Side-chain replacements in a nanobody against a response regulatory domain-containing protein

The target is a response regulatory domain-containing protein: MTATGLSGRSVFLVEDEVMIRMMVADMLEELGYRVAAEAGDINEAMRLAQSTEFDLAILDVNVNGKVISPVADVIMAKGCPFIFATGYGSSGLPEQYRDRPALQKPFQLDALSRTIEAALRGG

The starting nanobody, numbered sequentially like the target, is: QVQLVESGGGLVQAGGSLRLSCAASGFTLRYYMTAWYRQAPGKEREWVAAITSLRGITKYADSVKGRFTISRDNAKNTVYLQMNSLKPEDTAVYYCYVLGYDSYWGQGTQVTVSA

Predicted starting complex, target first:
Amino acid sequence: MTATGLSGRSVFLVEDEVMIRMMVADMLEELGYRVAAEAGDINEAMRLAQSTEFDLAILDVNVNGKVISPVADVIMAKGCPFIFATGYGSSGLPEQYRDRPALQKPFQLDALSRTIEAALRGG
Amino acid sequence: QVQLVESGGGLVQAGGSLRLSCAASGFTLRYYMTAWYRQAPGKEREWVAAITSLRGITKYADSVKGRFTISRDNAKNTVYLQMNSLKPEDTAVYYCYVLGYDSYWGQGTQVTVSA
């Protein structure tokens, strides 16, 4: 059993704001994760969620005014862990995903690291 | 006092080059993500390019990709935008913007590209 399975894992990132998406990607790479794919709108997110292999997803709850639930459903069906990023706390999460890990934007490097590690462990 | 000051704008003919500078004072620029935005008369301000604080990751708007380069000199507390192969549609006021714990805008510098 390898103790180093958290570092080097790949992440699918969905975030509509280019500056926030770049900032999160910057943090992920600083922590040793690889960004497998990025999406800035729901349609691209749906296509990439189905066609890309990744170990974890980070999903903005609201992408250009659309709820992320259909993308989350696809990722759930793949058995892949995911966390949410939200601008207004956990109360903004889709009802069926209220118990999922969430980060309130803006967030710090250590909060991102802890939340990813927890999501990867809990599975 | 926190301040961002852009410079290097001016009038240039199509196909020419300019280098914009954004000098920061009152804070350390390397800890902030820095971007350039531009605003043409009668249009909304649009994102042009950015460089991230931690790894220096750069991205560009499709309209400038391959022609513009953002870079950072931490020793001079300054971010640059090298603009090559300029087109009349690049005419705008260019603004420096930083994002971190706080966010700040510069005052802008005019770039005018004549046909």

Every structure and outcome here is a computer prediction, with nothing measured in the lab.

The first mutant, G56D/I57V/L99I, is predicted to bind worse than the starting nanobody, which remains the incumbent. In CDR2, I57 rests against target D26, whereas the shorter valine only grazes the target. In CDR3, isoleucine gives up most of the contact that L99 makes with target M19. The new D56 finds no steady partner. Looser packing is a plausible cause, though the three replacements cannot be judged separately.

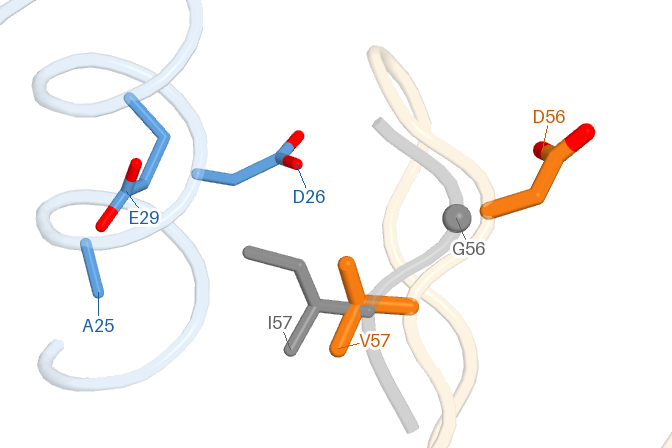
I57V and G56D near target A25, D26 and E29, with old side chains in gray, new ones in orange and target residues in blue. In every panel, a dashed line is a polar contact in that particular model; a bond that most other predictions lack is treated as absent in the text.

L54A/R55N is far less likely to bind, by the model. In the incumbent, both of these CDR2 residues hydrogen-bond through their backbone to target D26. L54 also lies against target M27 and E30, and R55 forms a salt bridge with E30. The mutant cannot be placed reliably on the target, so its contacts are unknown, but shortening both side chains may leave the loop with too little support.

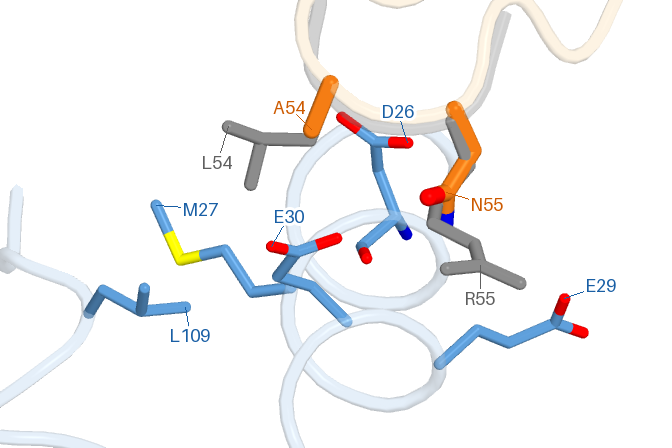
R55N and L54A, with the mutant laid onto the incumbent's pose, beside target D26, M27, E29, E30 and L109.

S53R/G56N is predicted to diminish binding sharply. The new CDR2 arginine forms salt bridges with target D26 and E30, and binder R55 gains one with E29. However, the backbone hydrogen bond from position 53 to D26 disappears, binder T52 loses its own bond to D26 and its contact with target M22, and binder L54 leaves target M27. Added charge pairs apparently do not make up for a disturbed fit of the loop.

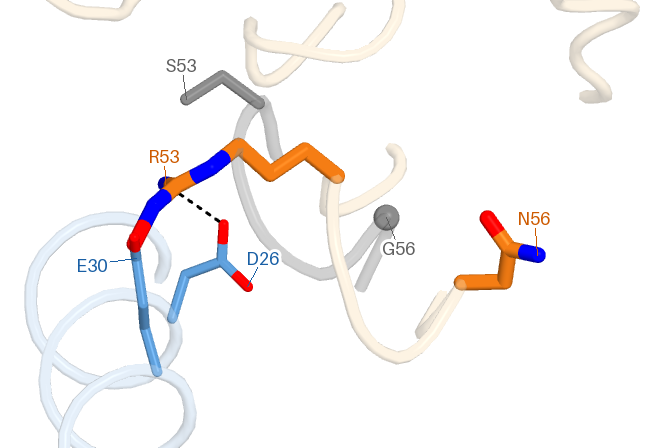
S53R and G56N with target D26 and E30.

The mutant R55K/G56K/I57F is predicted to bind much worse. It alters three consecutive CDR2 residues that sit by target D26, and the model finds no convincing arrangement for the complex. Lysine preserves the positive charge at 55 and adds another at 56, so matching the charge of this acidic patch seems insufficient. The added bulk at 56 and 57 may be hard to accommodate.

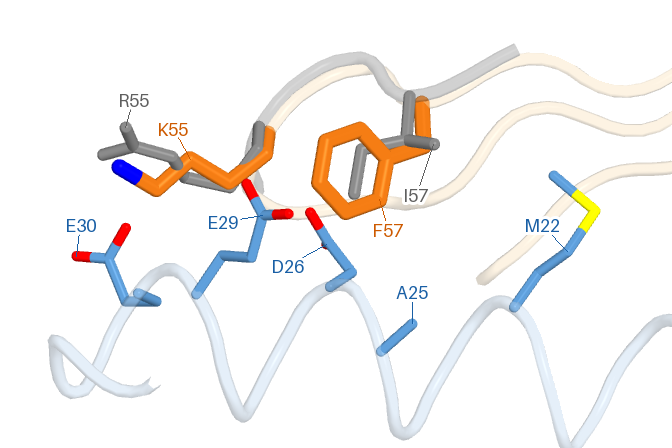
R55K and I57F with target M22, A25, D26, E29 and E30.

M33V/T52K/K59Y is predicted to be strongly deleterious. In the incumbent, M33 of CDR1 touches target M19, M22 and M23, while in CDR2, T52 hydrogen-bonds to target D26 and K59 pairs with target E38. The mutant's placement is too uncertain to interpret. A long lysine is unlikely to reproduce threonine's close hydrogen bond, and tyrosine cannot form the salt bridge, so either could contribute.

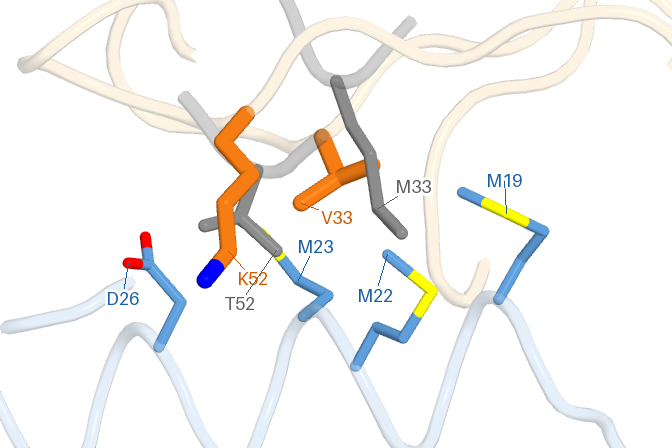
M33V and T52K with target M19, M22, M23 and D26.

By the model, I57L/K59W is also much less likely to bind, and it yields no dependable complex. Binder K59 lies near the like charge of target R21, but it also lies along target M22 and pairs with E38. Tryptophan removes the possible repulsion at the price of that salt bridge and adds a large ring. This pair alone cannot show which replacement is responsible.

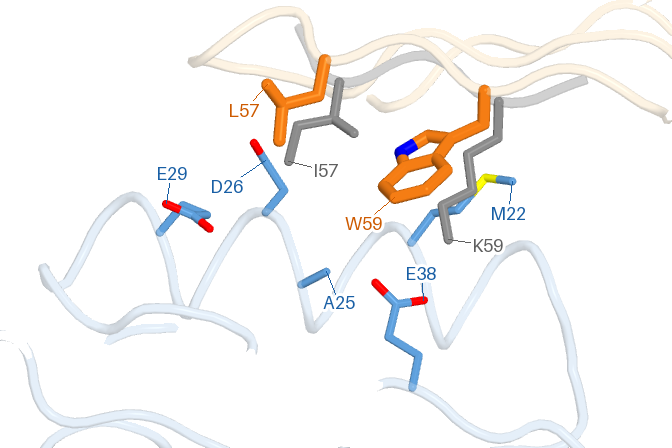
K59W and I57L with target M22, A25, D26, E29 and E38.

Y32E/I57L/T58I is predicted to boost binding and becomes the incumbent. Where binder I57 meets only target D26, leucine spreads over A25, D26 and E29, perhaps because it branches farther from the backbone. Position 32 in CDR1 has no steady contact before or after, and position 58 still just brushes target M22. Leucine makes the visible difference, although it is not tested alone. Its presence here suggests that K59W was the liability in the previous mutant.

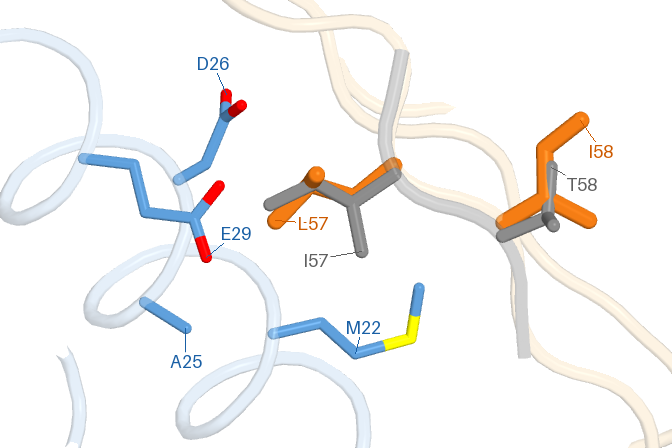
I57L and T58I with target M22, A25, D26 and E29.

Added to that design, L29S/M33V is predicted to bind better, and both CDR1 replacements are kept. V33 touches the same target methionines as before, M19, M22 and M23, while position 29 stays out of the interface. Elsewhere, binder Y31 gains target M27 and L109, binder L99 gains I20, and binder L54 lets go of M27. The smaller side chains may let the loops settle differently on the hydrophobic surface. The earlier loss with M33V now looks more attributable to its companions.

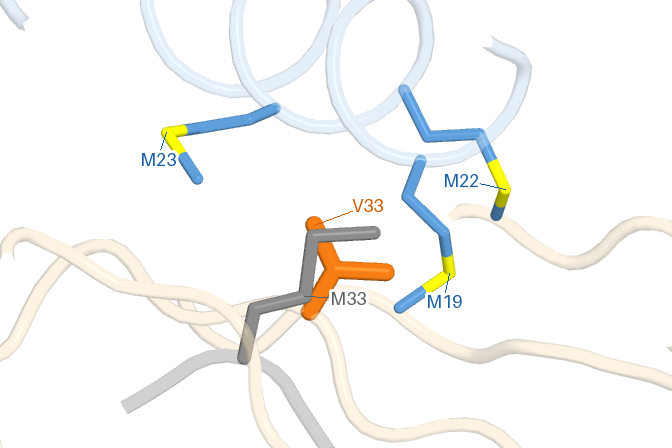
M33V with target M19, M22 and M23.

T52K/L99W/G100A is predicted to diminish binding greatly, and the model cannot settle on how it would dock. In the incumbent, L99 of CDR3 fits against target M19, I20 and M23, with G100 at the edge of M23, so larger residues could crowd this spot. T52K again removes the hydroxyl suited to bonding with target D26. Both mutants that carry it fare badly, which casts suspicion on it without isolating it.

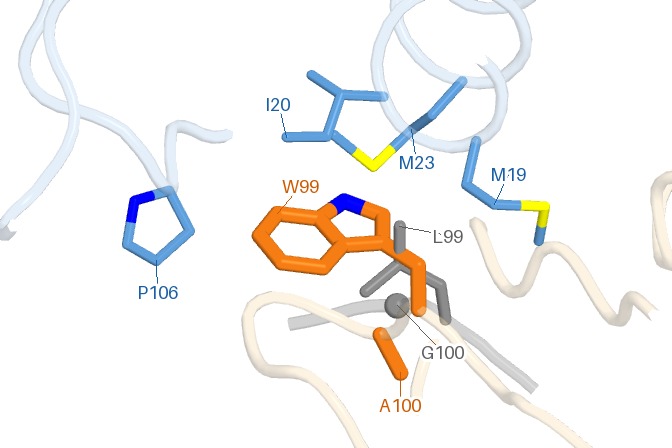
L99W and G100A with target M19, I20, M23 and P106.

With V33M/T34W/R55Y, the nanobody is predicted to bind far worse. Y55 keeps the backbone bond to target D26 but loses both packing and charge pairing with E30. M33 reaches the same methionines as valine, and W34 makes no lasting target contact. Binder G56 gains a backbone bond to D26, while framework W47 comes away from target M19. Extra bulk in CDR1 may shift the binding face, adding to the loss at E30.

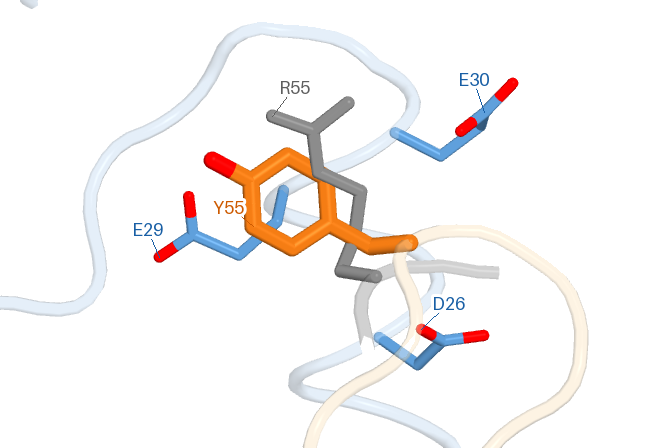
R55Y with target D26, E29 and E30.

V33A/R55L/L57R is predicted to be deleterious. R57 forms salt bridges with target D26 and E29 and a hydrogen bond to the backbone of A25. Against that, A33 no longer reaches target M22, and L55 loses target E29 and E30. The bond from binder L54 to D26 and the pairing of binder K59 with target E38 also go. Once more, new salt bridges seem a poor trade for the existing fit.

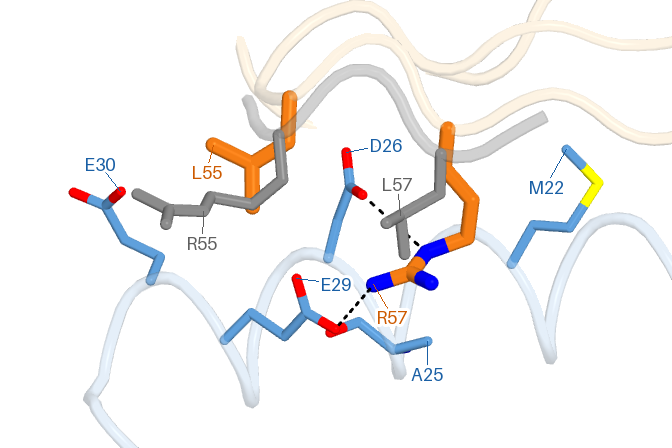
L57R and R55L with target M22, A25, D26, E29 and E30.

The model makes A35S/Y97S/G100D far less likely to bind. A35 in CDR1 and Y97 in CDR3 both help enclose target M19. S35 still touches it, but S97 hardly does, and framework W47 loses it as Y37 picks it up. D100 remains at the fringe of target M23. Methionine favors nonpolar surroundings, so two small polar serines probably make a poorer pocket for it.

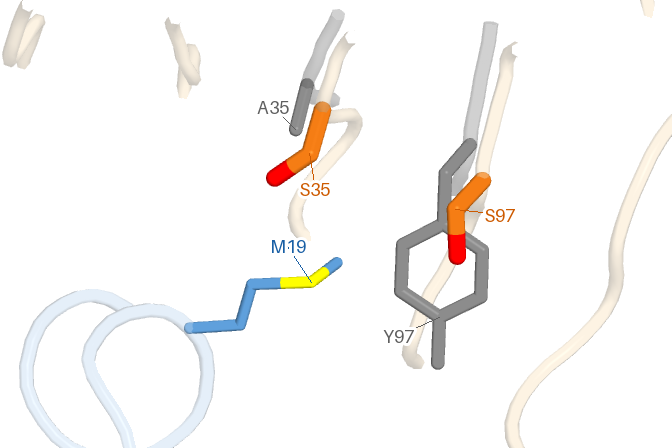
A35S and Y97S with target M19.

L54R/G100Y is predicted to bind worse. R54 retains the backbone bond to target D26 and adds a salt bridge with E30, but gives up leucine's packing against both. Despite its size, Y100 makes only glancing contact with target M23, as glycine does. The result suggests that close packing at binder position 54 is worth more than charge, though the loss of a flexible CDR3 glycine could also matter.

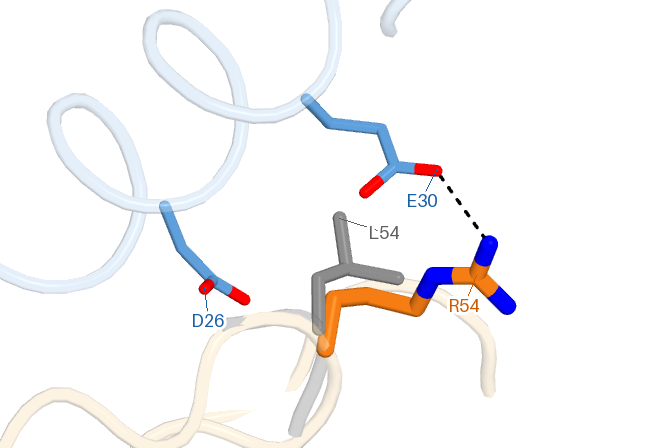
L54R with target D26 and E30.

G56T/I58L/Y97E is predicted to be highly deleterious. E97 still touches target M19, but it puts a carboxylate where an aromatic ring was, and shielding a charge from water is usually costly. In CDR2, T56 gains a hydrogen bond to target D26 while T52 and L54 lose theirs, and position 58 remains marginal. Both the M19 pocket and the grip on D26 may therefore suffer.

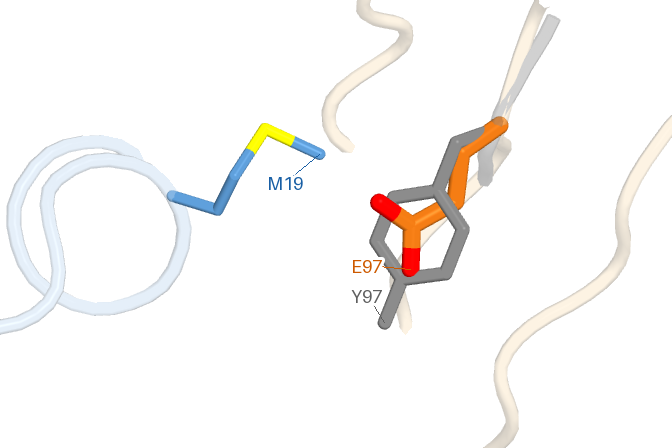
Y97E with target M19.

Y31I/R55V/D102G is predicted to be beneficial and takes over as the incumbent. V55 forfeits the salt bridge with target E30, yet keeps the backbone bond to D26 and still lies against D26, E29 and E30, a spread that neither tyrosine nor leucine kept. A positive charge at 55 is evidently dispensable. I31 drops the contacts with target M27 and L109, and position 102 in CDR3 has no steady contact either way. Binder Y37 and A50 now meet target M19 and binder E32 meets M23, while V33 retains only M23. These mixed shifts do not clearly explain the gain.

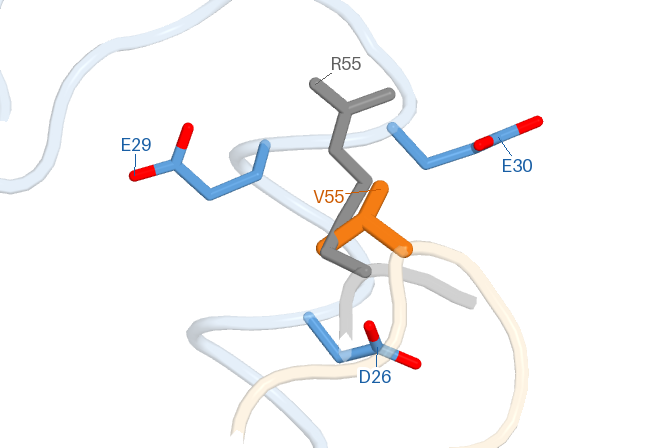
R55V with target D26, E29 and E30.

Against this incumbent, L54R/L57D/Y97M is predicted to bind much worse. R54 pairs with target E30 but loses the backbone bond to D26 and the contact with M27. D57 withdraws from target A25 and D26, plausibly repelled by the acidic surface. M97 still touches target M19, although binder W47 and A50 no longer do, so the disturbance appears to extend to the methionine pocket.

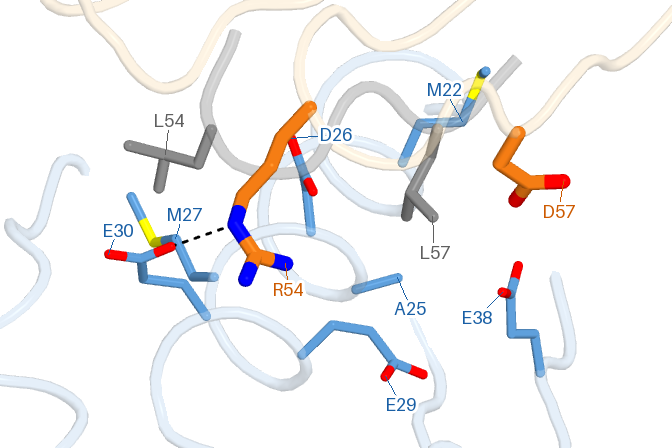
L54R and L57D with target M22, A25, D26, M27, E29, E30 and E38.

L54F/Y97L/Y101L is less likely to bind, by the model, and the incumbent stands. F54 keeps all of leucine's contacts and extends to target L109, though its neighbor V55 slips off target E30. In CDR3, L97 loses hold of target M19, and L101 touches target Q108 in place of P106. Removing the two tyrosine rings may cost more than the phenylalanine adds.

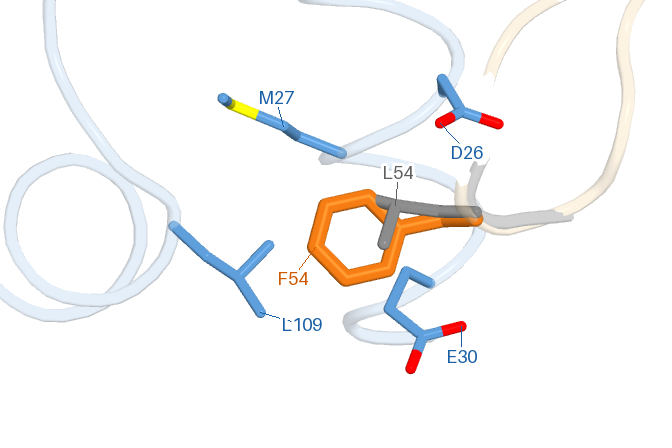
L54F with target D26, M27, E30 and L109.

The best design overall carries L29S/Y31I/Y32E/M33V/R55V/L57 from I57L/T58I/D102G. It is predicted to bind far better than the starting nanobody, and its interface is modelled with confidence.

Its sequence is: QVQLVESGGGLVQAGGSLRLSCAASGFTSRIEVTAWYRQAPGKEREWVAAITSLVGLIKYADSVKGRFTISRDNAKNTVYLQMNSLKPEDTAVYYCYVLGYGSYWGQGTQVTVSA

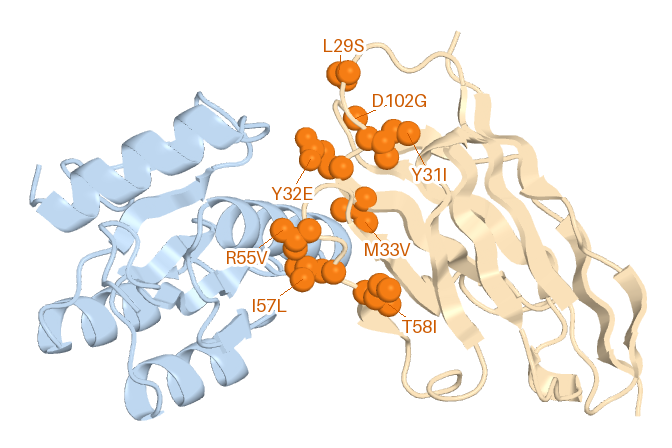
The whole final complex, with the target in pale blue, the binder in pale orange and the side chains that differ from the start as orange spheres.

The predictions favor a binder that serves two neighboring patches on the target's helical surface. The first is hydrophobic and centers on target M19, M22 and M23. Binder A35, Y37, W47, A50, Y97 and L99 surround M19, while E32, V33 and L99 cover M23. The preferred arrangement has small nonpolar side chains at 33 and 35, leucine at 99 and tyrosine at 97, where every replacement tried belongs to a mutant predicted to bind worse.

The second patch is acidic, made of target D26, E29 and E30, and here the predictions favor shape and hydrogen bonding over opposite charge. Binder T52 and the backbone of residues 53 to 55 hold D26, with serine at 53, glycine at 56 and the aliphatic L54, V55 and L57 around it. Beyond these patches, binder K59 pairs with target E38 and binder Y101 rests on target P106.

The predictions argue against adding arginine or lysine to CDR2 merely to gain salt bridges, placing acids at 56 or 57, making the M19 pocket more polar, or introducing tryptophan at 34, 59 or 99. Because every mutant combines replacements, these preferences are inferred from patterns across mutants and are less certain for any single position.